The starting design is a 65-residue helical minibinder aimed at a DUF1330 domain-containing protein from an unclassified Sphingobium. Every structure and binding outcome here is a computer prediction, not a measurement.

Target: MTIYIVSAMDKHDERLYAEYEADAHATFAGHDDIEILAISDHVRAIEGEPPGQRMVLIRAADEAAFDRWYHSPAYQAAKAKRLAASHARFTVMLD

Starting design: EEERERELRELFEEIRRAKFSSYPDYQRAVRRILDLFADDEENFRIYRRVSREFFEEFQEFFRRR

In silico complex, binder last:
Amino acid sequence: MTIYIVSAMDKHDERLYAEYEADAHATFAGHDDIEILAISDHVRAIEGEPPGQRMVLIRAADEAAFDRWYHSPAYQAAKAKRLAASHARFTVMLD
Amino acid sequence: EEERERELRELFEEIRRAKFSSYPDYQRAVRRILDLFADDEENFRIYRRVSREFFEEFQEFFRRR
């Protein structure tokens, strides 16, 4: 069953975050059941408050597909840079 | 600005043509491009825009296969 993952965060080190992105995009190779649907660094609230400066929307074929990618050694190595470069507001699964 | 953007697009095309077989080698190549553009604010803005296009194309390329 298709699921969606939504992430919101604030970047405090733009250069290190760009290193994360450079490392991370290649980790999707071999995971054709995951897709980044949207990325924005200019989040604007229609109602309520913006949850963060940056949001990412990911679609996965199912939870197992997301788990295989998210916990892959390649992505976990890249993730360290994201965690050092940003403050995560949330990462949630819509299933 | 247009010349820097053209240079950047050519660098990414060289990466695409290289057909790396190793994540670390591919990642290092992309990071070298970042390093070339990261020390200047205008160049870094160009890098972020162009790299996002390249990363989106990379994702679609693998899904077609």

The binder lays its second and third helices along a target helix that mixes small alanines with acidic residues. Its third helix also reaches the neighbouring strand, around target E35 and I36. All mutations are in the binder, and each round builds on the running best, initially this design.

## Round 1

Q: In the third helix, F44 rests on target E14 and A18, and F55 on target E21, A22 and H25. How does F44I/F55L change predicted affinity?

A: It probably lowers it sharply. No reliable pose emerges. The smaller side chains may cover the target helix less well than flat rings do.

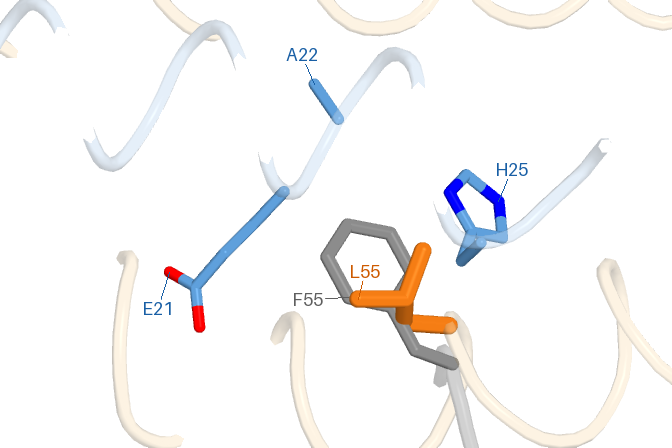
F55L overlaid on the earlier pose near target E21, A22 and H25, with the old side chain gray, the new one orange and target residues blue. Only one of the repeated predictions is pictured each time, with dashes for its possible hydrogen bonds; the text goes by what most predictions agree on, which may be fewer bonds.

## Round 2

Q: R31, in the second helix, forms a salt bridge with target D23 but lies near positive target K81. Would predicted binding be better or worse after R31L/F55H?

A: Much worse, apparently, and the binder's placement becomes uncertain. Leucine cannot pair with a charge, and histidine is smaller and more polar than phenylalanine. Either could be responsible.

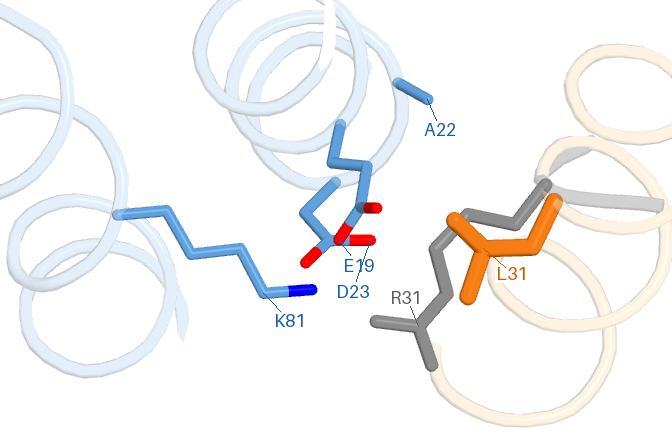
R31L overlaid on the earlier pose near target D23 and K81.

## Round 3

Q: V30, in the second helix, sits against target A22 and H25, while loop residue D40 makes no lasting contact. Is V30A/D40S predicted to be better, worse or the same as the running best?

A: Worse, with no dependable pose. Alanine may leave a gap, though the loop mutation could also matter.

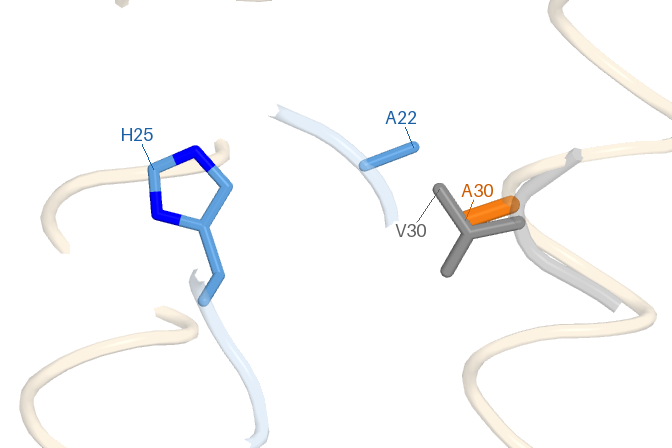
V30A beside target A22 and H25.

## Round 4

Q: L34, in the second helix, touches target A18 and E19. F58, in the third, covers target H25 and A26. What does L34M/F58Y do to expected affinity?

A: It probably lowers it greatly, leaving the pose unresolved. Methionine's flexibility or tyrosine's hydroxyl may disturb a close fit.

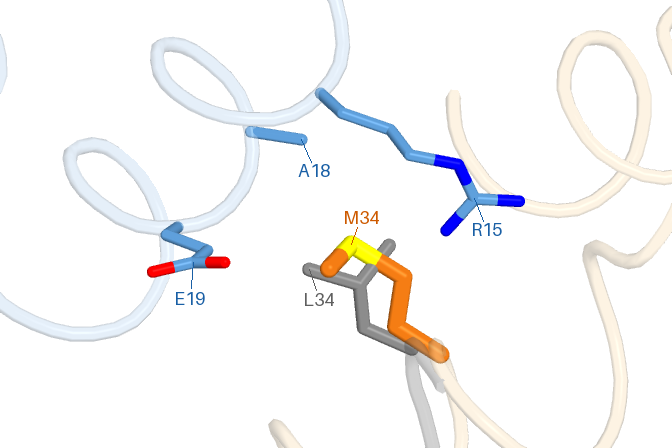
L34M beside target R15, A18 and E19.

## Round 5

Q: I15, in the first helix, has no regular target contact. F62, late in the third, leans on target A29. Would I15L/F62T bind better or worse in the model?

A: Much better, and it becomes the running best. L15 stays clear of the target, and T62 only grazes target A29 and D32. Binder R63 gains hydrogen bonds to the backbone of target D32 and I34, while binder Y23 loses target A74. Removing the ring may let the helix end settle closer, although I15L could contribute.

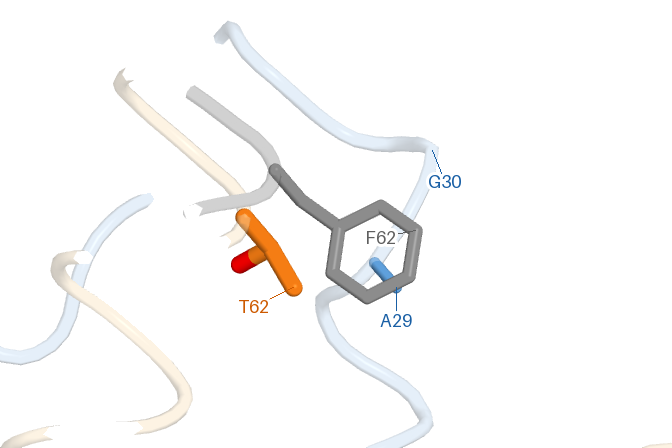
F62T beside target A29 and G30.

## Round 6

Q: Loop residue A38 touches target R15. R63, near the third helix's end, has those backbone bonds and a salt bridge to target E35. How does A38V/R63M compare with the running best?

A: It is predicted to be far worse, without a trustworthy pose. Methionine cannot make arginine's polar contacts, and valine may crowd the loop.

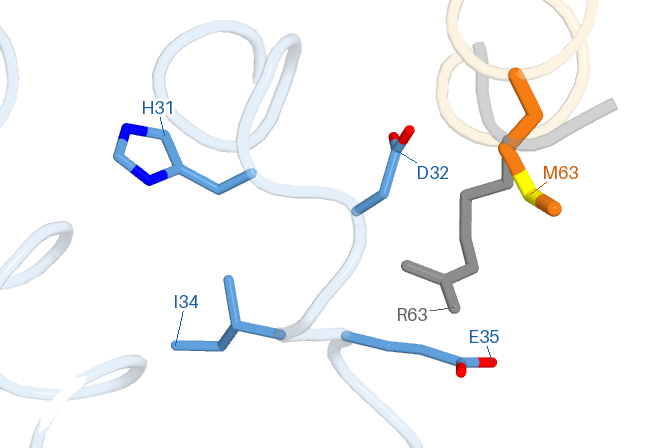
R63M overlaid on the earlier pose near target D32, I34 and E35.

## Round 7

Q: F44 lies on target E14 and A18, and R48, one turn along, pairs with that same E14. How does F44N/R48Y change predicted affinity?

A: It probably cuts it steeply, and no clear pose forms. A hydrophobic contact and a charge pair are removed together, so their costs cannot be separated.

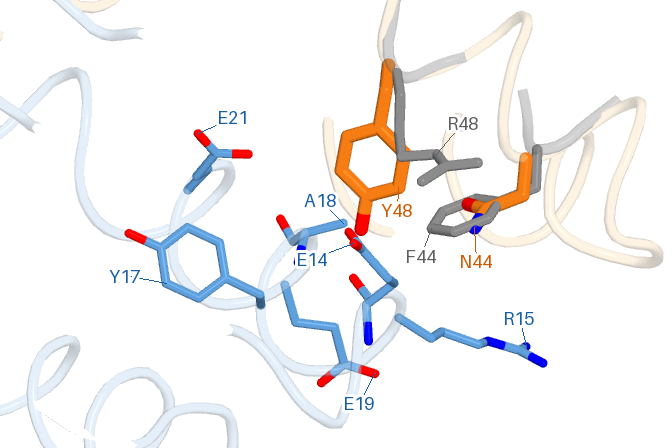
F44N/R48Y overlaid on the earlier pose near target E14 and A18.

## Round 8

Q: Q27, in the second helix, hydrogen-bonds to the backbone of target D23. Would modelled binding be better or worse after Q27F/R48F?

A: Far worse, apparently, with no settled placement. Both rings replace polar partners of acidic target residues, which probably suits this surface poorly.

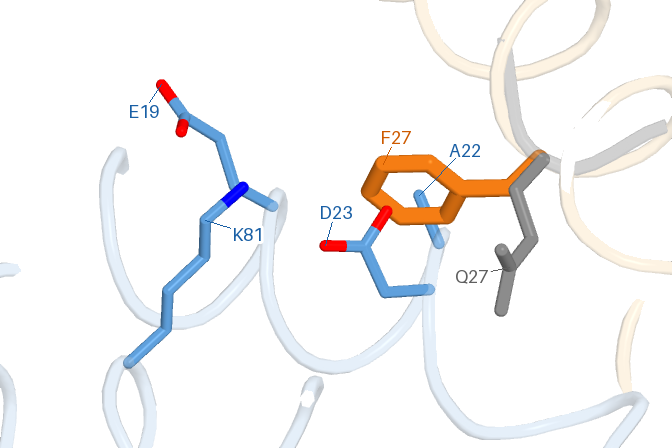
Q27F overlaid on the earlier pose near target A22 and D23.

## Round 9

Q: L34 still meets target A18 and E19, and F58 target H25 and A26. Is L34F/F58V expected to beat, match or trail the running best?

A: It trails by a wide margin, and its pose is unreliable. Considered with round 4, this suggests that one or both sites need a particular shape as well as hydrophobicity.

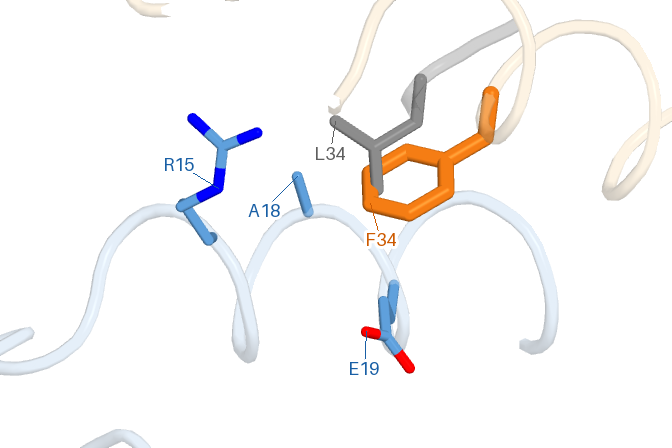
L34F beside target R15, A18 and E19.

## Round 10

Q: With A38 against target R15 and F58 over target H25 and A26, how does A38D/F58H change computed affinity?

A: It probably lowers it substantially. Aspartate could in principle pair with target R15, but no convincing pose appears. Position 58 may prefer phenylalanine, though it never changes alone.

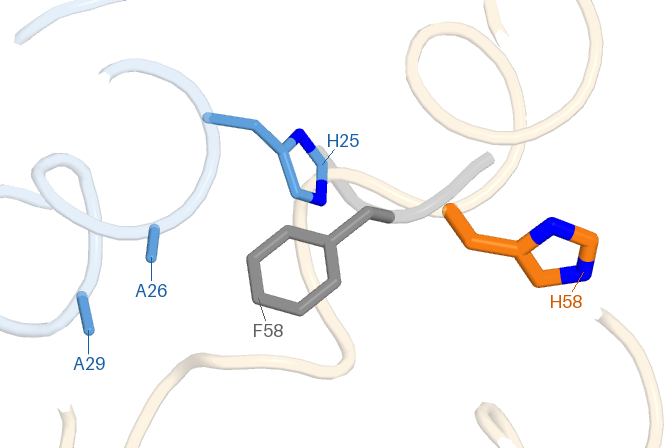
F58H beside target H25, A26 and A29.

## Round 11

Q: In the third helix, F54 just brushes target H25, while F55 presses on target E21 and H25. Would predicted binding improve or worsen after F54Q/F55Y?

A: It worsens greatly, leaving the pose in doubt. Like leucine and histidine, tyrosine may fit position 55 poorly. Losing F54 could also loosen the binder's own packing.

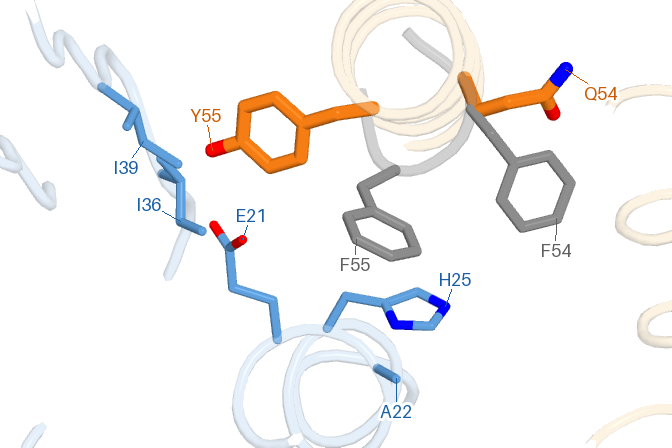
F54Q/F55Y overlaid on the earlier pose near target E21, H25 and I36.

## Round 12

Q: R31 pairs with target D23. Q59, in the third helix, touches target E35 and I36 and hydrogen-bonds to the latter's backbone. Is R31Q/Q59R predicted to be better, worse or the same?

A: Much worse. Q31 hydrogen-bonds to target E19 instead, and R59 keeps only its packing against target I36. Binder Y26 loses target H25, while binder Y23 and Q27 form new hydrogen bonds with target D23. The new contacts apparently do not repay the losses.

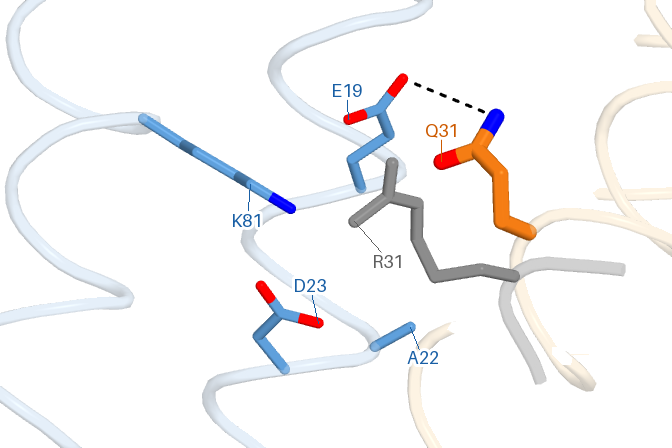
R31Q beside target E19, D23 and K81.

## Round 13

Q: Loop residue S21 has no persistent target contact, and Y23, in the second helix, now rests on target A29. How does S21R/Y23W change expected affinity?

A: It probably raises it, and both mutations join the running best. W23 spans target A26 and A29, and the backbone of binder A38 gains a hydrogen bond to target R15. R21 makes no lasting contact. The broader ring plausibly covers the alanines better, but neither mutation is tested alone.

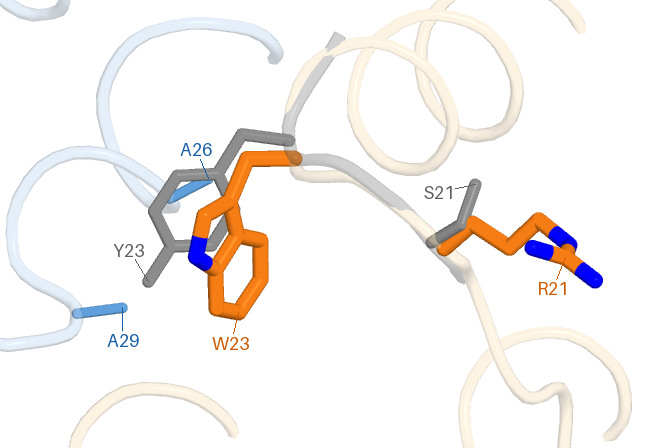
S21R/Y23W with target A26 and A29.

## Round 14

Q: R63 still holds target E35 and the backbone of target D32 and I34. Would the binder be predicted to bind better or worse after R63F?

A: Much worse. F63 lies against target A29, and all those polar bonds disappear. Binder R31 also shifts its packing from target D23 to E19. This single mutation suggests that arginine's charge and hydrogen bonds matter here, consistent with round 6.

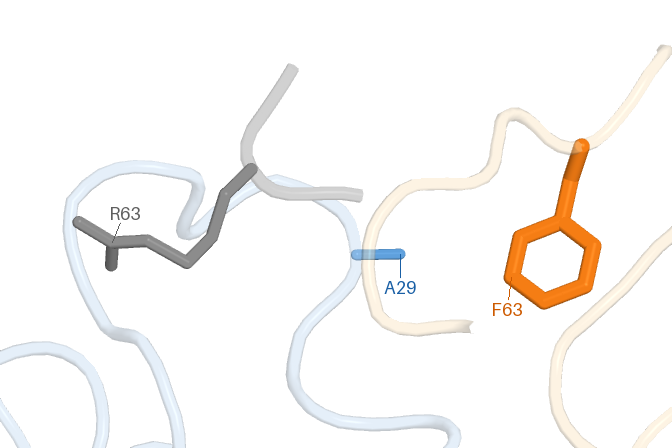
R63F beside target A29, with the old binder overlaid on the new pose.

## Round 15

Q: D35, in the second helix, has no stable target contact. Is D35R predicted to be better, worse or the same as the running best?

A: Better, so it is carried forward. R35 makes no stable contact either, but binder E41 gains a salt bridge to target R15, and binder F58 reaches target A29. The contacts do not reveal why. Added positive charge may suit this acidic target face.

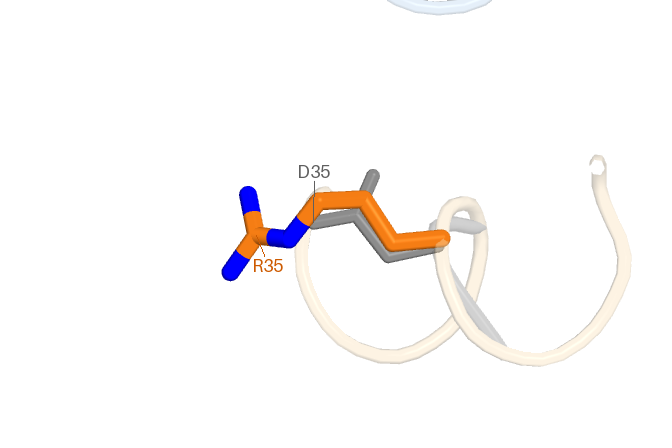
D35R, with no target residue close enough to be drawn.

## Round 16

Q: Y26, in the second helix, hydrogen-bonds to target H25 and covers it and target A26. E41, in the third, pairs with target R15. How does Y26N/E41Y change predicted affinity?

A: It probably lowers it markedly, and no credible pose remains. Asparagine lacks tyrosine's reach and ring, while Y41 cannot form a salt bridge. Either loss could explain the drop.

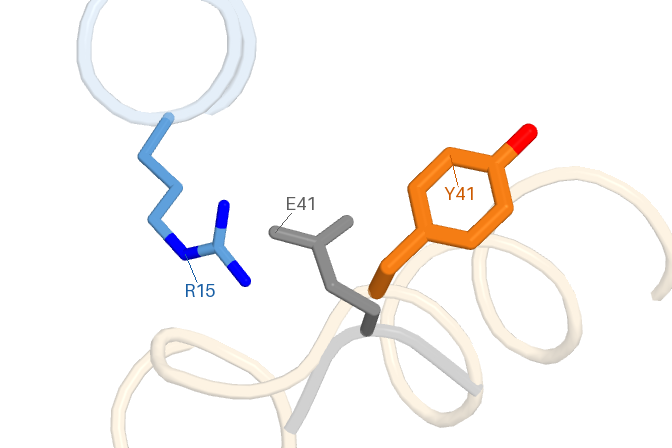
E41Y overlaid on the earlier pose near target R15.

## What this target wants

The best design comes from round 15 and carries I15L/S21R/Y23W/D35R/F62T. It is predicted to bind far better than the start, with a confidently modelled interface.

Final design: EEERERELRELFEELRRAKFRSWPDYQRAVRRILRLFADDEENFRIYRRVSREFFEEFQEFTRRR

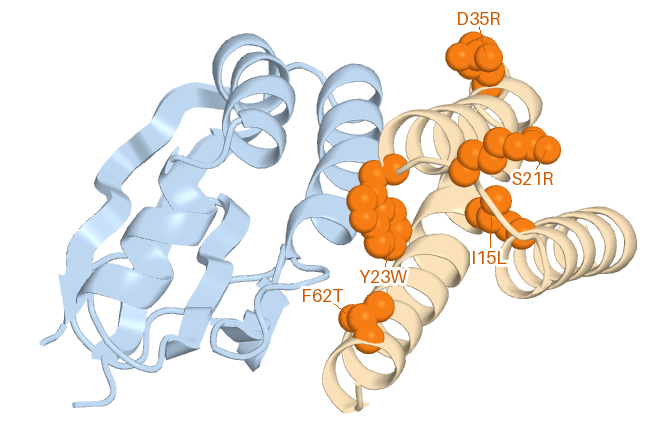
The final complex, with the target pale blue, the binder pale orange and side chains that differ from the start as orange spheres.

The predictions favor close hydrophobic cover of the target helix: binder W23, Y26, F44, F55 and F58 supply rings, with V30 and L34 between them and a small A38 in the loop.

Around that patch they favor matched polar partners. Binder R31, E41, R48 and R52 pair with target D23, R15, E14 and D41, respectively, while binder Q27 and Q59 hydrogen-bond to the target backbone. Binder R63, which holds both backbone and target E35, has the most direct support. Arginine also helps at binder position 35, and a small residue may suit position 62.

The predictions argue against replacing these polar partners with hydrophobic residues or reshaping the central side chains, even conservatively. Most mutations come in pairs, however, so most individual preferences remain inferences.